Interviewer: The target is glycerate kinase, or possibly one domain of it: MFDDVMKKIADFLENTPKDIYEFSIWLEDTLVDDYDAMAAEQPRATYLLGQEVPDICASAEPGMKAEEVAEFKRQLKVEYDKALLFVV

The starting nanobody, numbered sequentially like the target, is: QVQLVESGGGLVQPGGSLRLSCAASGFTFSNAHMYWVRQAPGKGPEWLSHMRSRTGRIKYTDSVKGRFTISRDNAKNTLYLQMNSLKPDDTAVYYCVAYITRGDPAYYWGQGTQVTVSS

Co-folded model of the target and the binder:
């Protein structure tokens, strides 16, 4: 679970679709519905993702401009990299 | 079966208020991302407002910001749109829309309710 979610985030950061809205919805839902399964695998890394990433996701809107998408990606990258430091 | 049934539309004078309701069934309402969309005759759909299920974040399009308020009551499986300071340009069919991501992600639309703002 945790590894699959991290891979999907990494794939998004590498190959970002023009409209990020549905990805943001999927990630927000995943970090709530699948939190316990993820935390069972990676407790500290999952905790860190859960602190900021849902609010980052909630900022996304349909049809965001390129600079807004770049800022979304920057914020998500920061949290992704922080979580990776605590993988066991 | 997912069902969304809008109500509360009608005829109202400019400056008036209406409250629309959307009764939801056939899914876990608290997990759905919810929207109000309107469509005037001969025009494309206008996505007015949404509410995210998890964070609860709310967004409005500029044309209704400050006049319309989206809310939900998870105990009653009901979404609301409070519409104040109504204008003739608000005349449209108003739809409740749900986006459900667990399982097969899909948008679900209600049948709509007519709002007419006229003297």
């Amino acid at each position: 679970m945790f590894d699959d979610v991290m891979k999907k985030i990494a794939d998004f950061l590498e190959n970002t679709p023009k409209d990020i809205y549905e990805f943001s919805i999927w990630l927000e839902d995943t970090l709530v519905d699948d939190y316990d399964a993820m935390a069972a695998e990676q407790p500290r890394a999952t905790y860190l993702l859960g602190q900021e990433v849902p609010d980052i996701c909630a900022s996304a809107e349909p049809g965001m401009k390129a600079e807004e998408v770049a800022e979304f990606k920057r914020q998500l990258k920061v949290e992704y990299d922080k979580a990776l430091l605590f993988v066991v | 079966q997912v069902q969304l049934v809008e109500s509360g539309g009608g005829l109202v004078q400019p400056g008036g208020s209406l409250r629309l309701s959307c009764a939801a069934s056939g899914f876990t309402f608290s997990n759905a991302h919810m929207y109000w969309v309107r469509q005037a005759p001969g025009k494309g759909p206008e996505w007015l407002s949404h509410m995210r299920s998890r964070t609860g974040r709310i967004k409005y399009t500029d044309s209704v910001k400050g006049r319309f308020t989206i809310s939900r009551d998870n105990a009653k499986n009901t979404l609301y749109l409070q519409m104040n300071s109504l204008k003739p340009d608000d005349t449209a069919v108003y739809y409740c829309v749900a986006y459900i991501t667990r399982g097969d992600p899909a948008y679900y639309w209600g049948q709509g309710t007519q709002v007419t703002v006229s003297s």

Designer: All structures and binding effects here are predictions from assessing modelled interfaces, not measurements.

Interviewer: What happens with Y35I in the binder's CDR1?

Designer: This mutant is far more likely to bind, by the model, and becomes the incumbent. Y35 hydrogen-bonds to and rests against target Y21, which the smaller isoleucine only grazes. However, binder H50 gains a hydrogen bond to Y21, and framework W47 now meets target E61 and P62. Removing bulk may let these neighbours settle closer.

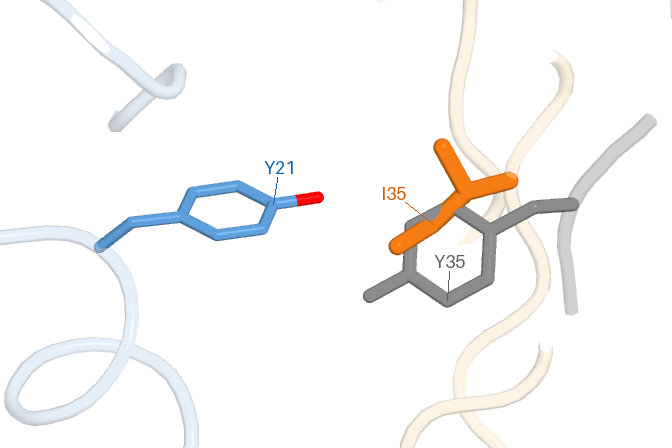
Y35I beside target Y21, with the old side chain gray, the new one orange and target residues blue. These views use one predicted model apiece and draw its polar contacts as dashes; the text goes by what most predictions agree on, which may be fewer bonds.

Interviewer: With I35 in place, what about R52I in CDR2?

Designer: It is predicted to diminish binding sharply. R52 forms a salt bridge with target E28, hydrogen-bonds to S24 and the backbone of C57 and A60, and lies against I25 and A58. Isoleucine lacks the reach, charge and donor groups for that network, which probably explains why no reliable pose emerges.

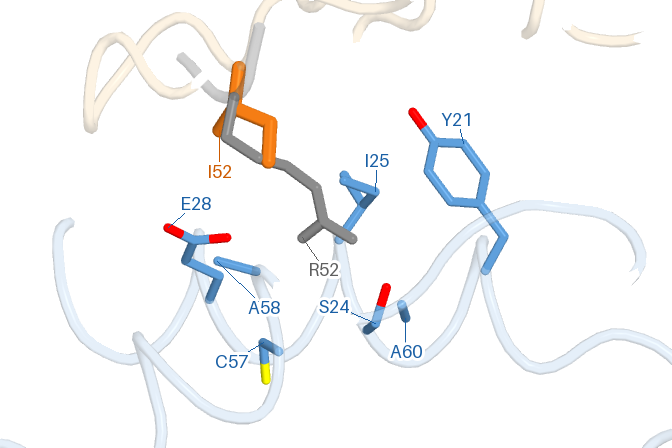
R52I with target S24, I25, E28, C57, A58 and A60.

Interviewer: How does T55Y in CDR2 fare together with Y99H in CDR3?

Designer: By the model, the pair is much less likely to bind. T55 hydrogen-bonds to target E28 through both side chain and backbone and touches P54, while Y99 lies against E22 and I25. Tyrosine may crowd the first site, and histidine may cover the second poorly. The mutant's placement is uncertain, and either could be responsible.

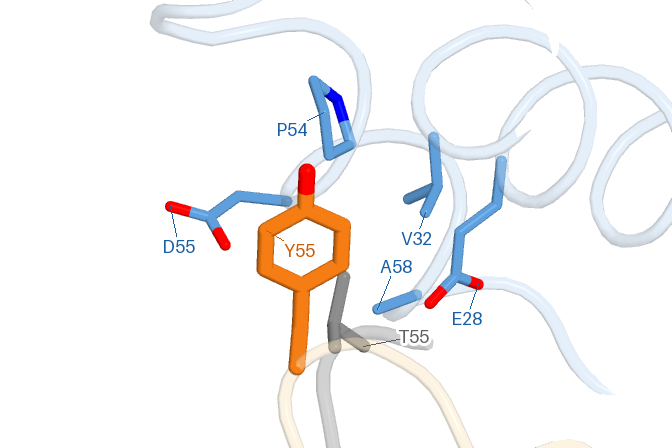
T55Y near target E28, P54 and A58.

Interviewer: And R52F with R102N in CDR3?

Designer: Predicted binding diminishes greatly, with no dependable pose. The mutations remove R52's salt bridge to target E28 and R102's to D33 and D34. Losing positive charge against such an acidic helix is a plausible cause, though their separate effects are unknown.

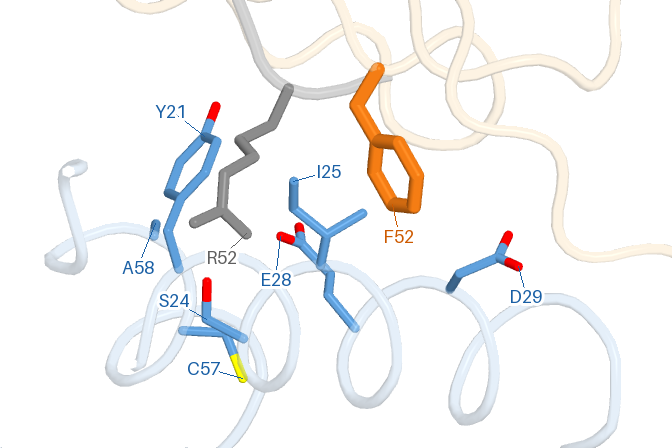
R52F among target S24, I25, E28 and A58.

Interviewer: What comes of H33V in CDR1 plus Y107W in CDR3?

Designer: They are predicted to boost binding, and both enter the incumbent. Valine keeps H33's contact with target I25 but gives up its packing and hydrogen bond with Y21. Tryptophan retains Y107's packing and hydrogen bond with target E22, and its broader ring also reaches Y21. That extra coverage may outweigh the losses, which include binder T101's hydrogen bond to target D29, but neither mutation earns the credit alone.

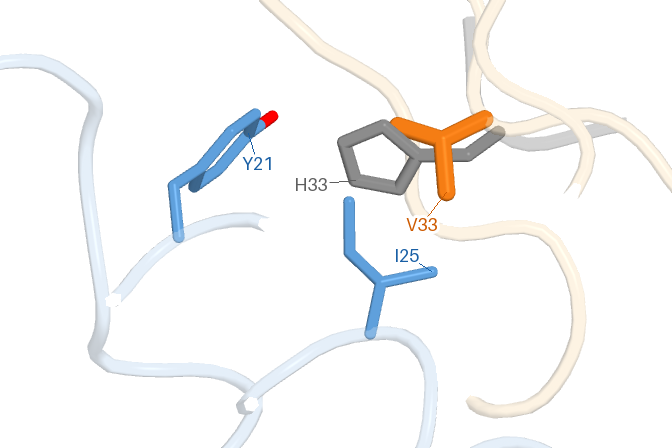
H33V beside target Y21 and I25.

Interviewer: On that background, what do R52Q and Y99P do?

Designer: They leave the nanobody far less likely to bind, by the model, and without a credible pose. Glutamine can donate hydrogen bonds but cannot replace R52's salt bridge to target E28. Proline lacks the hydroxyl with which Y99 now hydrogen-bonds to target E22, and it could also distort CDR3.

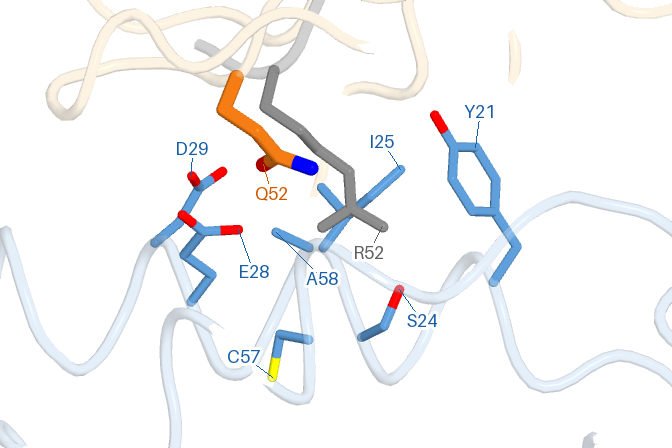
R52Q with target S24, I25, E28 and C57.

Interviewer: What about Y99N alone?

Designer: That is predicted to diminish binding severely. Tyrosine offers a ring against target E22 and I25 and a distant hydroxyl for E22. Asparagine is polar but much shorter, and the model cannot place the mutant convincingly. I infer that polarity without tyrosine's shape is insufficient.

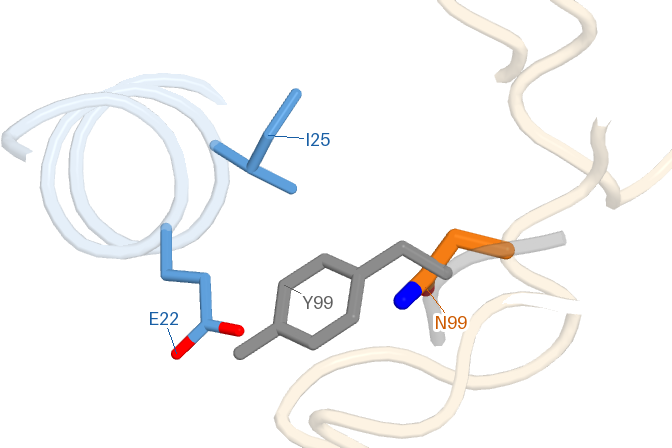
Y99N near target E22 and I25.

Interviewer: Suppose CDR2 takes both R52S and R54S?

Designer: Binding becomes much less likely, by the model. Besides R52's network, this removes R54, which lies along target E28, D29 and V32 and forms salt bridges with D29 and D33. No trustworthy pose remains. Short, neutral serines presumably cannot reach or compensate these acids, although the change at 52 might suffice to explain it.

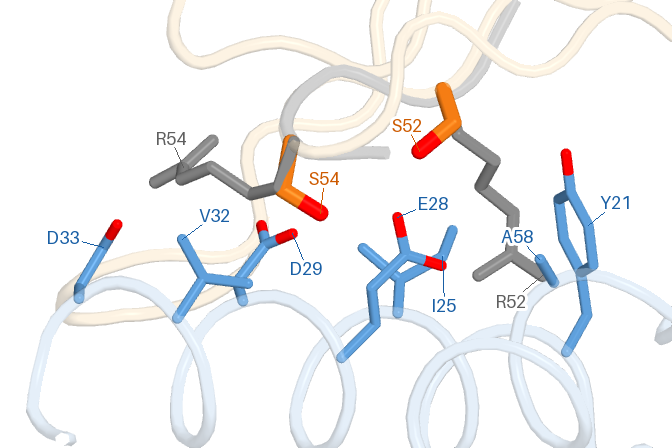
R52S and R54S laid onto the earlier design's pose, near target E28, D29, V32 and D33.

Interviewer: How about H50Y in CDR2 with Y99K?

Designer: The prediction is greatly diminished binding, with the pose unresolved. H50 rests on and hydrogen-bonds to target Y21, where tyrosine may be too large. Lysine could in principle pair with target E22, but it gives up Y99's ring against I25. Since Y99N alone is so damaging, I cannot single out H50Y.

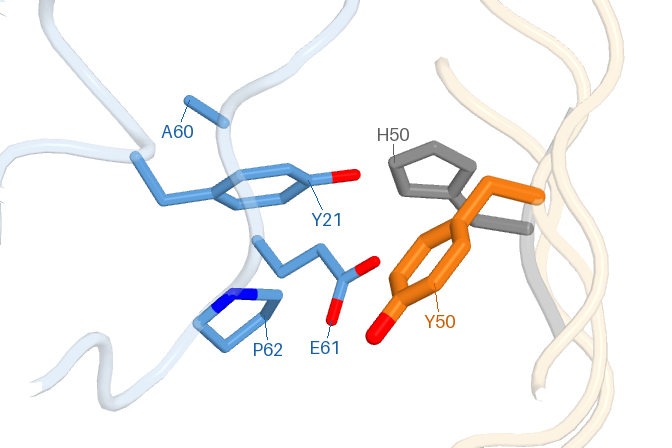
H50Y among target Y21, A60, E61 and P62.

Interviewer: What is the effect of S53D and R54K in CDR2?

Designer: Predicted binding is essentially unchanged, so the incumbent stays. S53 hydrogen-bonds to target D29, whereas aspartate puts a negative charge near E28 and D29. Lysine preserves R54's packing and its salt bridge to target D33, but loses the one to D29. Retaining a long, positive side chain may help, though these contacts do not explain why the apparent drawbacks cost so little.

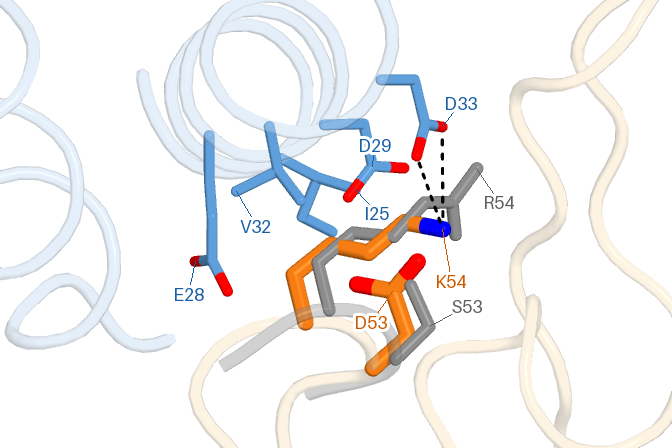
S53D and R54K facing target E28, D29, V32 and D33.

Interviewer: And N31Y in CDR1 combined with Y99W?

Designer: This mutant is far less likely to bind, by the model, which finds no convincing arrangement for it. N31 only brushes target D29, so suspicion falls more on position 99. Tryptophan is aromatic but bulkier, and may not reproduce tyrosine's fit against target E22 and I25. A harmful effect of Y31 remains possible.

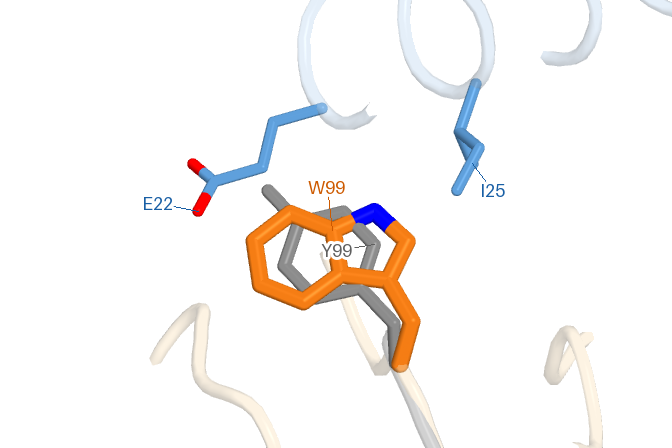
Y99W laid onto the earlier design's pose, beside target E22 and I25.

Interviewer: Where do V33F and R54N lead?

Designer: To a steep drop in predicted binding. Binder V33 sits against target I25, where phenylalanine might not fit, while asparagine cannot keep R54's salt bridges to target D29 and D33. With the pose uncertain, crowding and lost charge cannot be told apart.

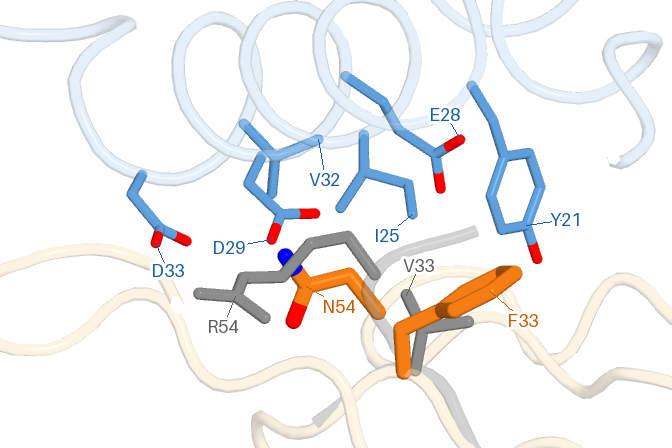
V33F and R54N laid onto the earlier design's pose, near target I25, D29 and D33.

Interviewer: What does T55I do by itself?

Designer: It is predicted to diminish binding heavily, leaving no reliable pose. Isoleucine is branched like threonine, but it is larger and has no hydroxyl to offer target E28. The space beside target P54 seems to suit a small hydrogen-bonding residue, which would also fit the result for the mutant carrying T55Y.

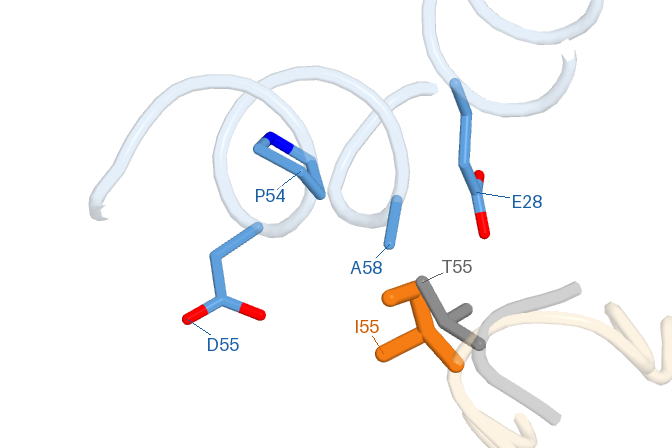
T55I beside target E28, P54 and A58.

Interviewer: And R52W?

Designer: By the model, it is much less likely to bind, and its position on the target is unclear. Tryptophan is large and has a hydrogen-bond donor, yet its rigid, neutral ring probably cannot link target E28 with S24, C57 and A60 as arginine does.

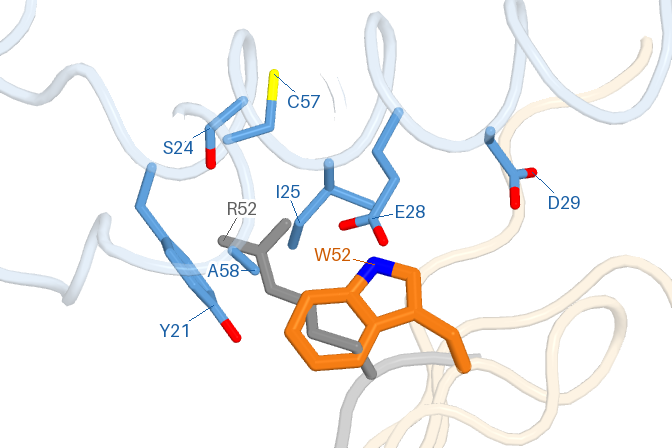
R52W among target S24, I25, E28, C57 and A58.

Interviewer: How does R102Y fare?

Designer: It is predicted to diminish binding, though less drastically. The salt bridges to target D33 and D34 disappear, and tyrosine finds no stable contact in return. Binder T55 also loses its backbone hydrogen bond to target E28, and T101 comes away from I25 and D29. The charge at 102 may therefore help seat both loops.

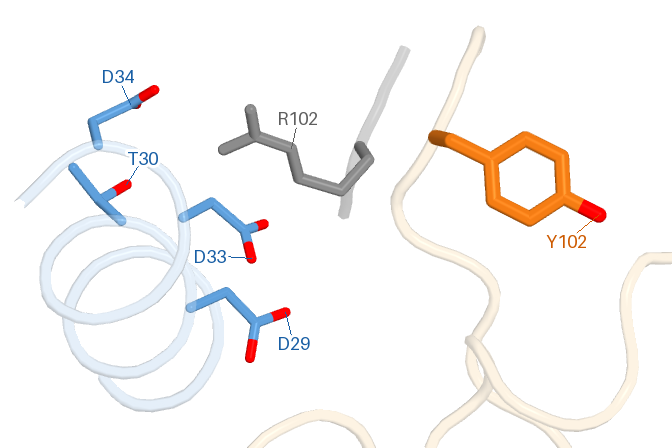
R102Y near target D29, D33 and D34.

Interviewer: What about N31D with T101S in CDR3?

Designer: The pair is more likely to bind, by the model, and becomes the incumbent. Position 31 makes only glancing contact with target D29, before and after. T101 lies against target I25 and D29; serine keeps I25, reaches W26 and hydrogen-bonds to D29. Binder R102 also gains contact with D29. Dropping a methyl group may let CDR3 nestle closer, but neither mutation is tested alone.

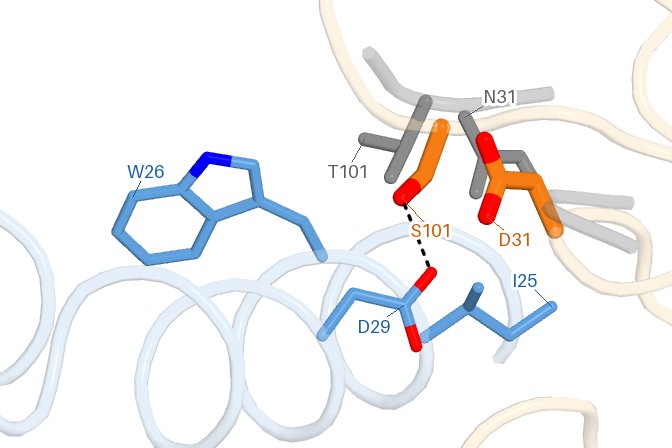
N31D and T101S with target I25, W26 and D29.

Interviewer: From there, what do R52N and S101I give?

Designer: Predicted binding diminishes sharply, and no dependable pose appears. Asparagine is neutral and probably too short for R52's network around target E28 and S24. Isoleucine removes S101's hydroxyl for target D29 and adds bulk near W26. Either change could account for the loss.

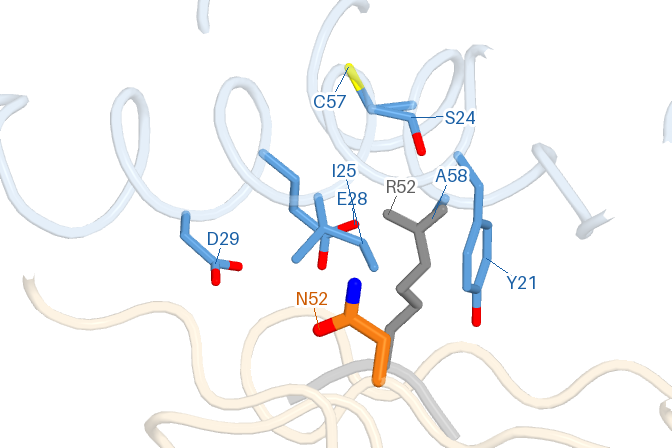
R52N laid onto the earlier design's pose, near target S24, I25, E28 and C57.

Interviewer: Which design is best overall?

Designer: The incumbent carrying N31D, H33V, Y35I, T101S and Y107W. It is far more likely to bind than the starting nanobody, by the model, and its interface is predicted with confidence.

Its sequence is: QVQLVESGGGLVQPGGSLRLSCAASGFTFSDAVMIWVRQAPGKGPEWLSHMRSRTGRIKYTDSVKGRFTISRDNAKNTLYLQMNSLKPDDTAVYYCVAYISRGDPAWYWGQGTQVTVSS

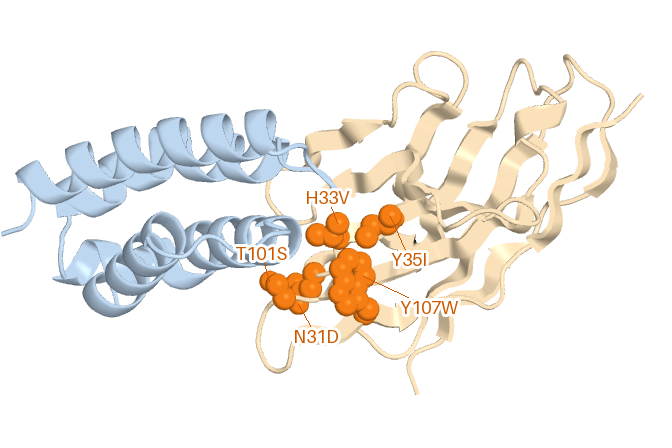
The final complex, with the target pale blue, the binder pale orange and side chains that differ from the start as orange spheres.

Interviewer: So what does this target want from a binder?

Designer: The predictions favor positive side chains facing its acidic surface. Binder R52 is central, joining target E28 to S24 and the backbone of C57 and A60. R102 pairs with target D33 and D34, and position 54 with D33, where lysine appears tolerable alongside S53D. Binder K59 pairs with target E61, though it is never varied.

They also favor small hydroxyl-bearing residues: binder T55 for target E28 and, less certainly, S101 for D29. Around target Y21, E22 and I25, the preferred arrangement combines binder Y99, H50 and W107 with compact hydrophobic residues at 33 and 35.

The changes to avoid, by the model, are neutral replacements for R52 or R102, larger residues without a suitable hydroxyl at 55, loss of tyrosine at 99, and a return to bulky tyrosine at 35.